The target is a type II toxin-antitoxin system PemK/MazF family toxin.

Target sequence: MNNKYELGDIVWVKNILNKQSSININHLFVIISNNGEAIPVEYFGFVVSSNLSKSKFNSKFEYNEPLNKSSSNHLIKDSIVKCDVPYNIKSSEINYKIGSVDIEDLLRFLNSYKKFLKSN

Starting nanobody (VHH), numbered sequentially like the target: QVQLVESGGGLVQAGGSLRLSCAASGRTELLFEMGWFRQAQGKEREFVATINLVSDSTYYTNSVKGRFTISRDDATNTVYLQMNSLKPEDTAIYYCAANAGVRSGLTPKESHYNYWGQGTQVTVSS

Here is the predicted structure of the unmutated complex.
């Protein structure tokens, strides 16, 4: 099986360290990196969260972007993508790809991350 | 989606200088990084220099450090490679490359880059 994932792929990742809680969790991520290897050992990704009730508009959540469910991304619920906290994801932690975001969503996420980088 | 066009190649004597240009057009808001690779006849294409389009951080292969300088024009998404103290071993086709994603990995590799120019020949005579 080819284990190379592409920019915009949404992947299910098991047992990844949550930076805020220091507890390993399972999460969906949008791949935002190129690795350069035929079978990469790592990726960067933005976490996808379906908990919209806690993601209100304030400076703490300024770089959260909406991601609505669609036929191509296979999300069960409308979600957000946290574009200021890229996670380093080992290829061995990825269980499977569930779908992909379209190019306009990917551009919006990357643009939000560019804004974050310029402000820090 | 993005097109890259190189210019500025040519023939120069050893010790001389050339400046290469790479103009990016199309959906350039995708780009995080632009850089240069080169391919000498009979060899694999190798990394030369890259510049991060958000931070302006630069990175060079060891053989060109101190001789080559990569820079960009903020307004036009044009990247330059100033090549000084040229040597015959710098003779190659120079390719502009651009990356739409965040680079994963410390050393730039050919497969990190989504978009490529057609190349411009640089020939350094001794």
């Amino acid at each position: 099986m080819n284990n190379k994932y592409e920019l915009g792929d949404i992947v299910w990742v098991k047992n990844i360290l949550n930076k805020q809680s220091s507890i390993n969790i399972n999460h969906l991520f949008v791949i935002i990196s190129n690795n350069g290897e035929a079978i990469p050992v790592e990726y960067f990704g933005f976490v996808v969260s379906s908990n919209l009730s806690k993601s209100k508009f304030n400076s703490k959540f300024e770089y959260n972007e909406p991601l609505n469910k669609s036929s191509s991304n296979h999300l069960i619920k409308d979600s957000i993508v946290k574009c200021d906290v890229p996670y380093n994801i080992k290829s061995s932690e990825i269980n499977y790809k569930i779908g992909s975001v379209d190019i306009e969503d990917l551009l919006r996420f990357l643009n939000s991350y560019k804004k974050f980088l310029k402000s820090n | 989606q993005v097109q890259l066009v190189e210019s500025g190649g040519g023939l120069v004597q050893a010790g001389g200088s050339l400046r290469l240009s790479c103009a990016a057009s199309g959906r350039t808001e995708l780009l995080f990084e632009m850089g240069w690779f080169r391919q000498a006849q009979g060899k694999e294409r190798e990394f030369v220099a890259t510049i991060n389009l958000v931070s302006d951080s630069t990175y060079y292969t060891n053989s060109v450090k101190g001789r080559f300088t990569i820079s960009r024009d903020d307004a036009t998404n044009t990247v330059y490679l100033q090549m000084n103290s040229l040597k015959p071993e710098d003779t190659a086709i120079y390719y502009c490359a651009a990356n739409a994603g965040v680079r994963s990995g410390l050393t730039p590799k050919e497969s990190h880059y989504n978009y490529w120019g057609q190349g411009t020949q640089v020939t350094v005579s001794s």

Every structure and binding effect described here is inferred by computation, not observed in an experiment.

## Mutant 1: E33Q

E33Q removes the charge from a binder CDR1 residue that makes no consistent contact with the target. Of the running best (for now, the starting design) and this mutant, the running best is predicted to bind better. The mutant has no reliable modelled pose, and contacts don't explain the loss. E33 may help indirectly, perhaps by supporting the binder's loops.

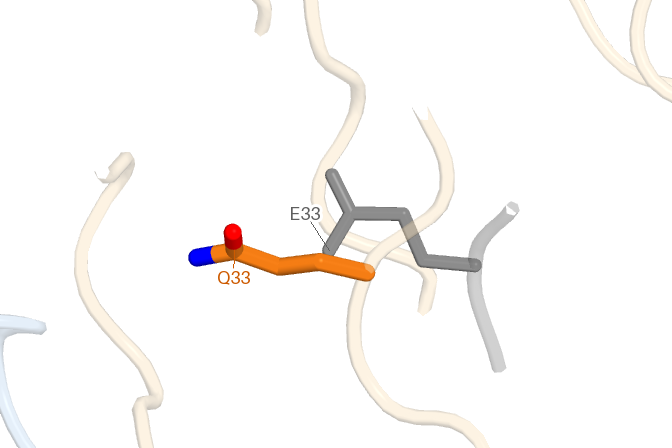
E33Q, with no target residue near enough to draw; close-ups show the old side chain in gray, the new one in orange and target residues in blue. In every panel, a dashed line is a polar contact in that particular model; some don't hold up in repeat predictions, and the text doesn't count them.

## Mutant 2: N114A

The binder's N114, in CDR3, hydrogen bonds to N34 in a target loop. With N114A in place, the binder is predicted to underperform the running best. Its placement on the target becomes uncertain. Alanine's side chain cannot hydrogen bond, so losing the link to N34 is the likely cost.

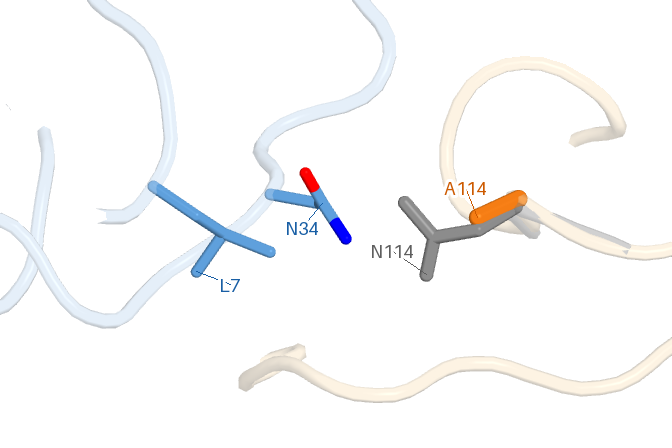
N114A overlaid on the earlier pose, with target L7 and N34.

## Mutant 3: V54E and V102G

The binder's V54, in CDR2, rests against target helix residues K114 and L117. Its V102, in CDR3, makes backbone-to-backbone hydrogen bonds with target I32 and N34 and leans on F44. The V54E/V102G mutant's predicted binding falls short of the running best, and no dependable pose emerges. Glutamate puts a charge beside a leucine, while glycine removes a side chain and loosens the backbone. Either swap could be responsible.

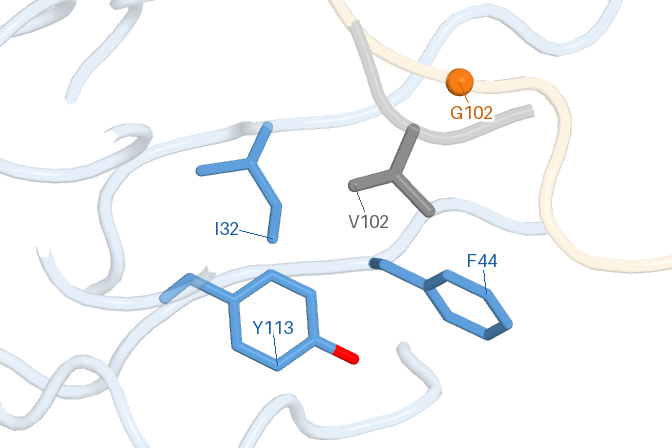
V102G overlaid on the earlier pose, with target I32, F44 and Y113.

## Mutant 4: R27M and F32D

Both swaps are in CDR1. The binder's R27 forms a salt bridge with target E104 and lies against L107, while its F32 nestles against target L110, Y113 and K114. Of the two designs, the running best is the better predicted binder by far. The mutant cannot be placed with confidence. Trading an aromatic ring for a carboxylate on a greasy helix face looks costly, but methionine also gives up the salt bridge, so the blame can't be assigned.

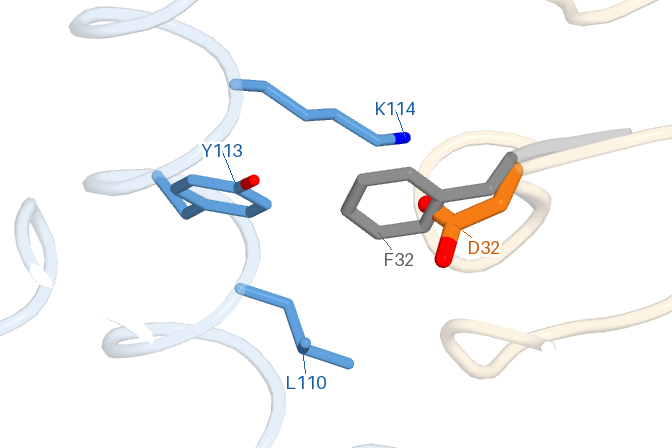
F32D overlaid on the earlier pose, with target L110, Y113 and K114.

## Mutant 5: V102K and R103Y

The binder's V102 pairs with the target's backbone and touches F44, whereas its neighbor R103 only grazes target N34 and F44. With V102K and R103Y in place, the binder is expected to do much worse than the running best. There is no trustworthy pose to inspect. A long, charged lysine probably suits valine's nonpolar spot poorly, though the tyrosine may contribute too.

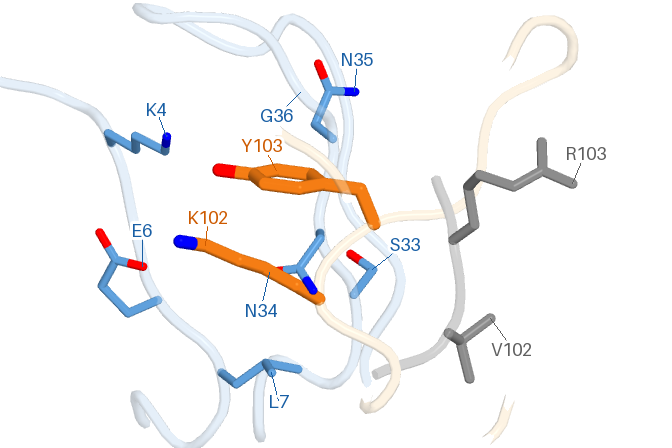
V102K and R103Y overlaid on the earlier pose, with target residues including L7, S33, N34 and N35.

## Mutant 6: S104T and N114D

In CDR3, the binder's S104 pairs backbones with target N34, touches and hydrogen bonds to N35, and bonds to the backbone of E42. The binder's N114 hydrogen bonds to target N34. The S104T/N114D mutant's predicted binding outperforms the running best, so both swaps carry forward.

T104 keeps the bonds to N34 and N35, loses the one to E42, and now meets target Y43 and F44. D114 still bonds to N34, and the binder's R27 picks up target I103. Threonine's extra methyl against aromatic residues is a plausible gain, although the swaps aren't tested separately.

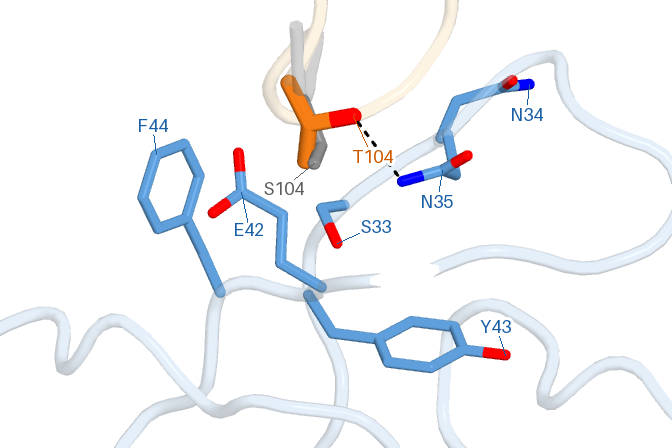
S104T, with target S33, N34, N35, E42, Y43 and F44.

## Mutant 7: L30M and A100V

The binder's L30, in CDR1, sits against target helix residues I103 and L107. Its A100, in CDR3, only brushes target L7 and N34. Between the running best and the L30M/A100V mutant, the prediction strongly favors the running best. The mutant's pose is uncertain. Both swaps stay hydrophobic, which points toward shape: valine may crowd the target loop, or flexible methionine may fit the helix less well.

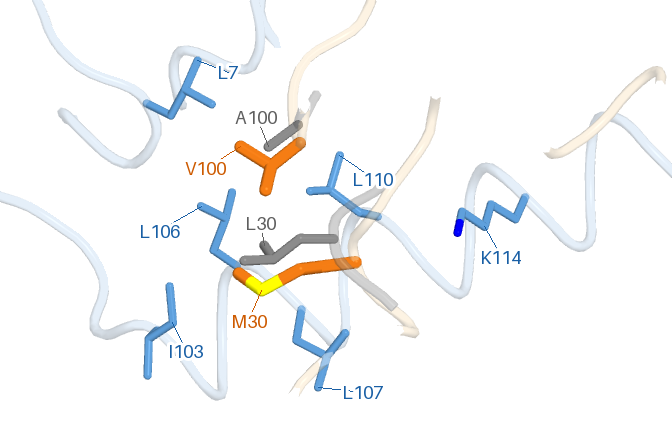
L30M and A100V, with target L7, I103, L106, L107, L110 and K114.

## Mutant 8: F32Q and K109Y

The binder's F32 covers target L110, Y113 and K114, and its K109, in CDR3, makes a salt bridge with target E37. With F32Q and K109Y in place, the binder is predicted to fall far behind the running best. No convincing pose is found. As in mutant 4, a polar replacement for F32 accompanies a large loss, suggesting that this patch wants a hydrophobic partner. Both mutants also remove a salt bridge, however.

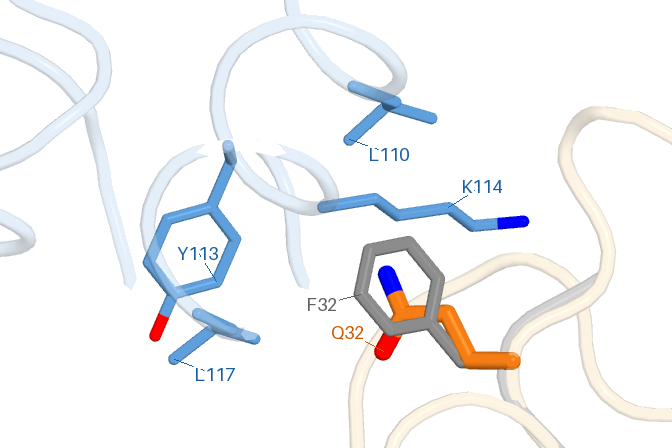
F32Q overlaid on the earlier pose, with target L110, Y113, K114 and L117.

## Mutant 9: N99I

The binder's N99, in CDR3, both touches and hydrogen bonds to target N34. The N99I mutant's predicted binding outperforms the running best by a wide margin, and the swap is kept.

I99 gives up the hydrogen bond but stays against N34, while the binder's T104 gains contact with target E42. This single swap earns the credit, though contacts explain little of so large a gain. A compact, branched side chain may steady CDR3 in a shape that suits the target loop.

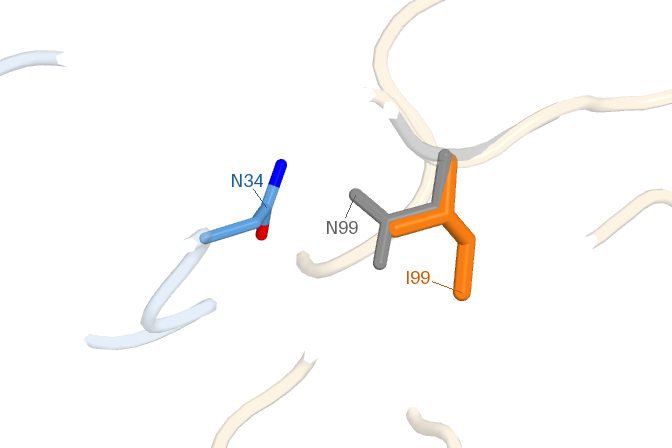
N99I, with target N34.

## Mutant 10: T28F and D114N

The binder's T28, in CDR1, lies just within reach of target K114, and its D114 hydrogen bonds to target N34. Of the running best and the T28F/D114N mutant, the better predicted binder is the mutant. It becomes the running best, with position 114 back to its original asparagine.

F28 still only skims the target's K114, and N114 keeps the bond to N34. These contacts don't account for the improvement or show which swap drives it. Evidently the aspartate from mutant 6 isn't essential.

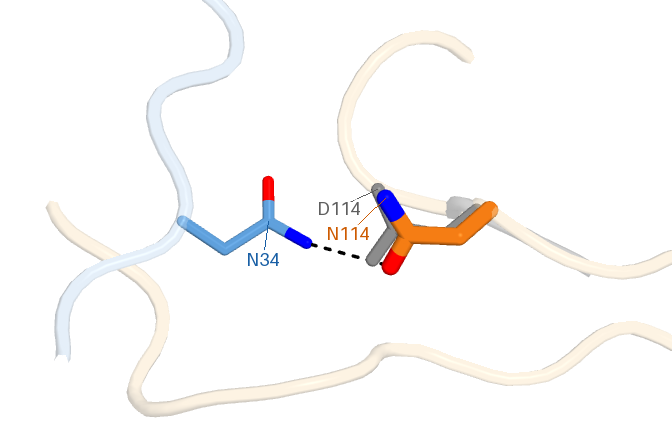
D114N, with target N34.

## Mutant 11: L31F

The binder's L31, in CDR1, hydrogen bonds to target K114 through its backbone. With L31F in place, the binder is predicted to match the running best, which stays unchanged.

F31 keeps that bond. Elsewhere, the binder's E29 gains target L107, its L30 loses target I103, and its R72 comes near the like-charged target K118. A backbone contact doesn't need a particular side chain, which probably explains the tolerance.

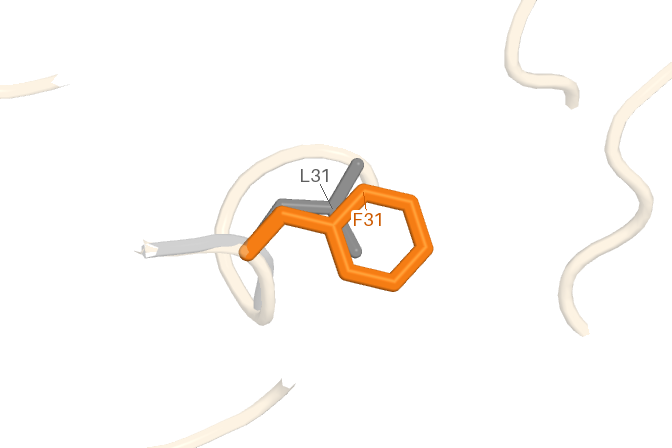
L31F, with no target residue near enough to draw.

## Mutant 12: V102Q and T104H

Alongside its backbone bonds, the binder's V102 now nestles among target I32, F44 and Y113. Its T104 bonds to target N34 and N35 and touches F44. The V102Q/T104H mutant's predicted binding underperforms the running best.

The backbone bonds survive, but Q102 keeps only F44 of that hydrophobic cluster. H104 spreads across target N35, E42, Y43 and F44, exchanging the hydrogen bond to N35 for one to E42. Poorer nonpolar packing at 102 may outweigh those additions, or histidine may itself be too bulky.

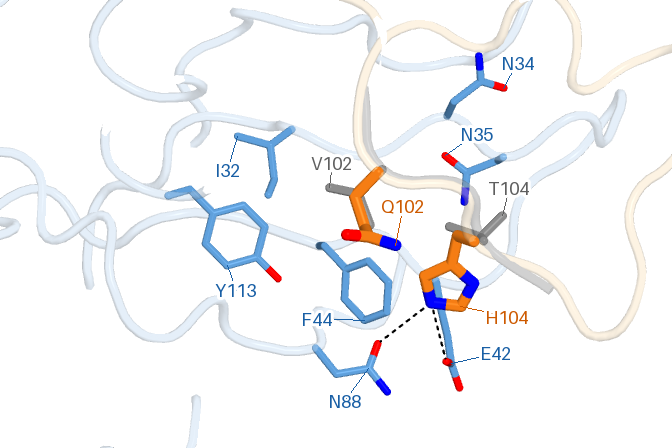
T104H and V102Q, with target residues including I32, N34, N35, E42, F44 and Y113.

## Mutant 13: A100D and G101W

The binder's A100 now makes a backbone hydrogen bond to target N34, and its G101 lightly touches target L7, I32 and N34. Of the two designs, the running best is expected to bind much better than the A100D/G101W mutant. Modelling gives the mutant no settled position. This stretch of CDR3 runs close to the target and probably lacks room for a carboxylate or an indole ring. That would also fit mutant 7.

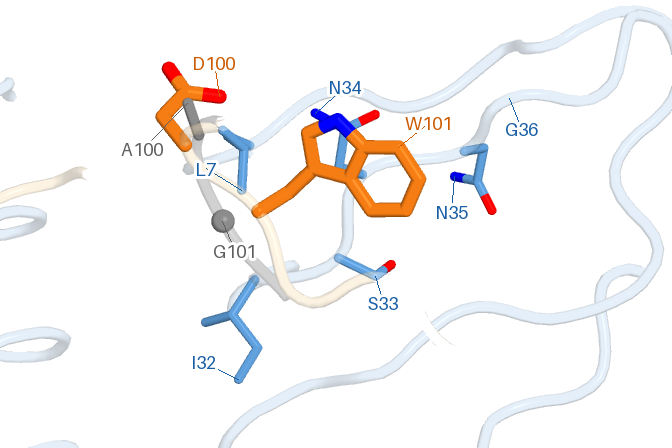
G101W and A100D overlaid on the earlier pose, with target L7 and I32 through G36.

## Mutant 14: V102L and T104I

The binder's V102 fits against target I32, F44 and Y113, while its T104 touches target F44 and hydrogen bonds to N35. With V102L and T104I in place, the binder is predicted to underperform the running best badly.

Both residues keep their backbone bonds and touch more of the target: L102 adds S33 and P86, and I104 reaches S33, E42 and Y43, though it loses the bond to N35. Meanwhile, the binder's E29, V54 and I99 lose their packing against target N111, K118 and N34, respectively. The extra bulk may shift the whole binder, so more local contact need not mean a better fit.

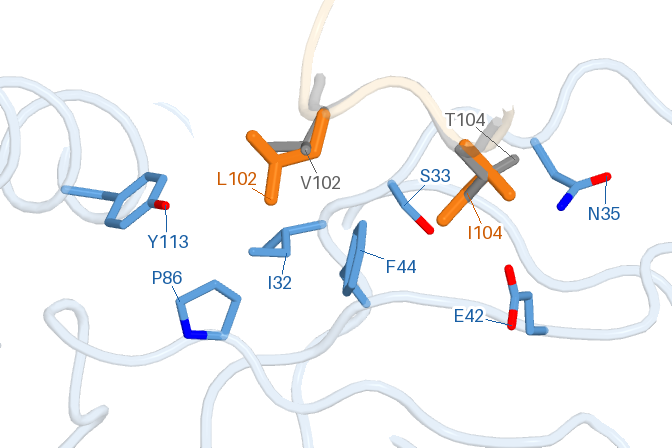
V102L and T104I, with target I32, S33, N35, E42, F44, P86 and Y113.

## Mutant 15: K109L

The binder's K109 forms a salt bridge with E37 in the target loop. The K109L mutant's predicted binding parallels the running best, and the swap isn't adopted. L109 makes no lasting target contact, so the bridge seems dispensable, perhaps because water competes for both charges. That makes F32Q the likelier culprit in mutant 8, although tyrosine at 109 is never tested alone.

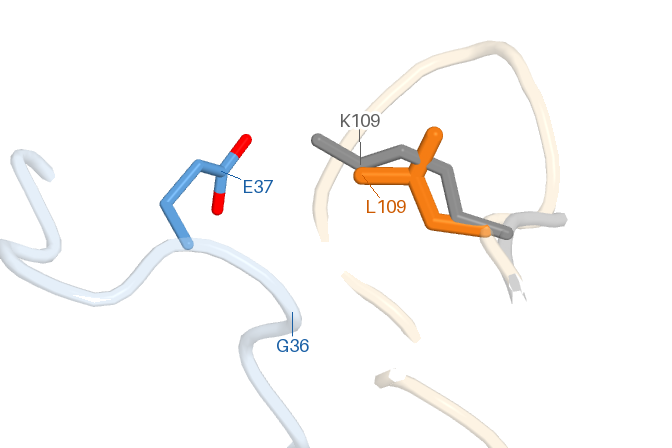
K109L, with target G36 and E37.

## Mutant 16: L31I and T104V

The binder's L31 makes its backbone bond to target K114, and its T104 bonds to target N34 and N35 beside F44. Of the running best and the L31I/T104V mutant, neither is predicted to bind better, so the running best stands.

Both backbone bonds persist. V104 loses the hydrogen bond to N35 but lies against target N35, E42 and F44, and the binder's E29 gains target L107. Valine is nearly threonine's shape, suggesting that a small, branched side chain matters more here than the hydroxyl.

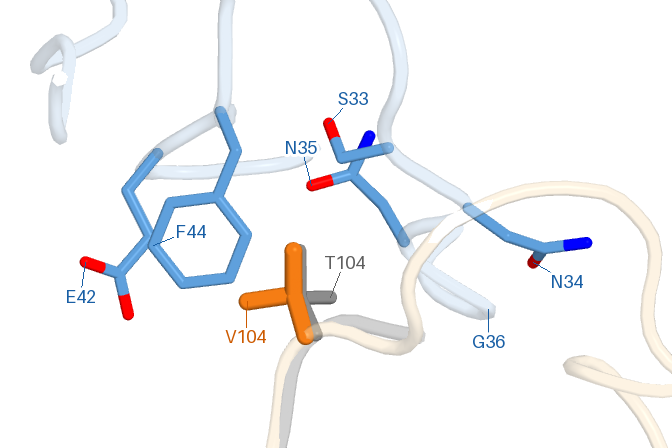
T104V, with target S33, N34, N35, G36, E42 and F44.

## Mutant 17: R27A and I99Y

The binder's R27 lies along target I103 and L107, and its I99 rests against target N34. With R27A and I99Y in place, the binder is expected to trail the running best by a long way.

A27 has no stable target contact. Y99 touches N34 and bonds to its backbone, and the binder's T104 gains target Y43. However, the binder's A100, V102 and T104 all lose their backbone bonds to N34. The ring probably pries CDR3 out of register, with lost helix contact possibly adding to the damage.

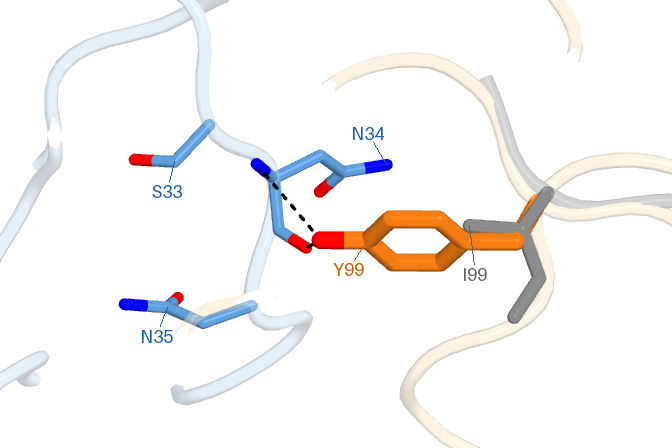
I99Y, with target S33, N34 and N35.

## Mutant 18: E29Q and I99R

The binder's E29, in CDR1, touches target N111 and makes a backbone bond to target K114, while its I99 sits against target N34. The E29Q/I99R mutant's predicted binding is far weaker than that of the running best.

Q29 keeps the backbone bond but leaves N111, and R99 only brushes target N34 and N35. The binder's A100 and T104 lose their backbone bonds to N34, and its S111 stops packing against target G36. As with tyrosine, a large residue at 99 seems to unsettle CDR3, though E29Q may share the blame.

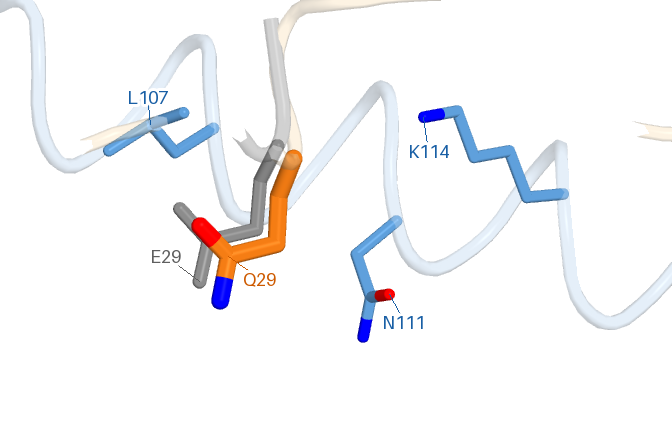
E29Q, with target L107, N111 and K114.

## The final design

The best design overall is mutant 10, which differs from the start by T28F, N99I and S104T. It has a confidently modelled interface and is predicted to bind far better than the starting nanobody.

Final sequence: QVQLVESGGGLVQAGGSLRLSCAASGRFELLFEMGWFRQAQGKEREFVATINLVSDSTYYTNSVKGRFTISRDDATNTVYLQMNSLKPEDTAIYYCAAIAGVRTGLTPKESHYNYWGQGTQVTVSS

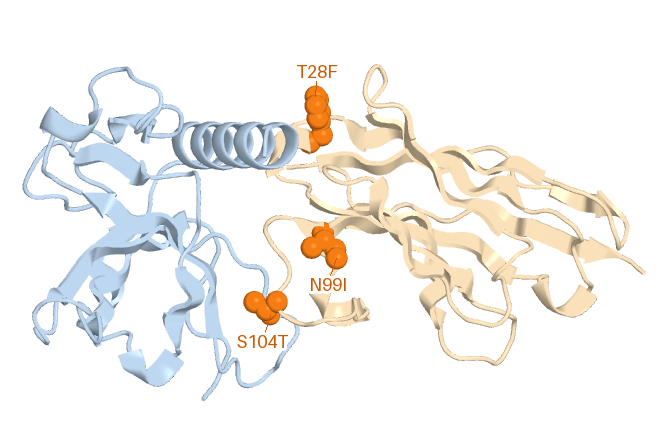
The final complex, with the target in pale blue, the binder in pale orange and the side chains that differ from the start as orange spheres.

The predictions favor a binder that holds two parts of this target. The first is the helix face running from I103 to K118. Keep binder L30, F32 and V54 hydrophobic there, with R27's long side chain alongside, and avoid polar replacements for F32. Binder position 31 works through its backbone and accepts leucine, isoleucine or phenylalanine.

The second is the loop around target N34, where the predictions favor preserving CDR3's backbone bonds from binder positions 100, 102, 104 and 112. The preferred side chains are compact: isoleucine at 99, alanine and glycine at 100 and 101, valine at 102, and threonine or valine at 104. Binder position 114 wants a hydrogen-bonding partner for N34, such as asparagine. The binder's E33 is worth keeping despite its lack of contacts, while the salt bridge to target E37 appears optional.

Most of these preferences come from paired swaps, so individual assignments are tentative. The most consistent warning is to avoid adding bulk or charge at binder positions 99 through 102, even where it creates new contacts.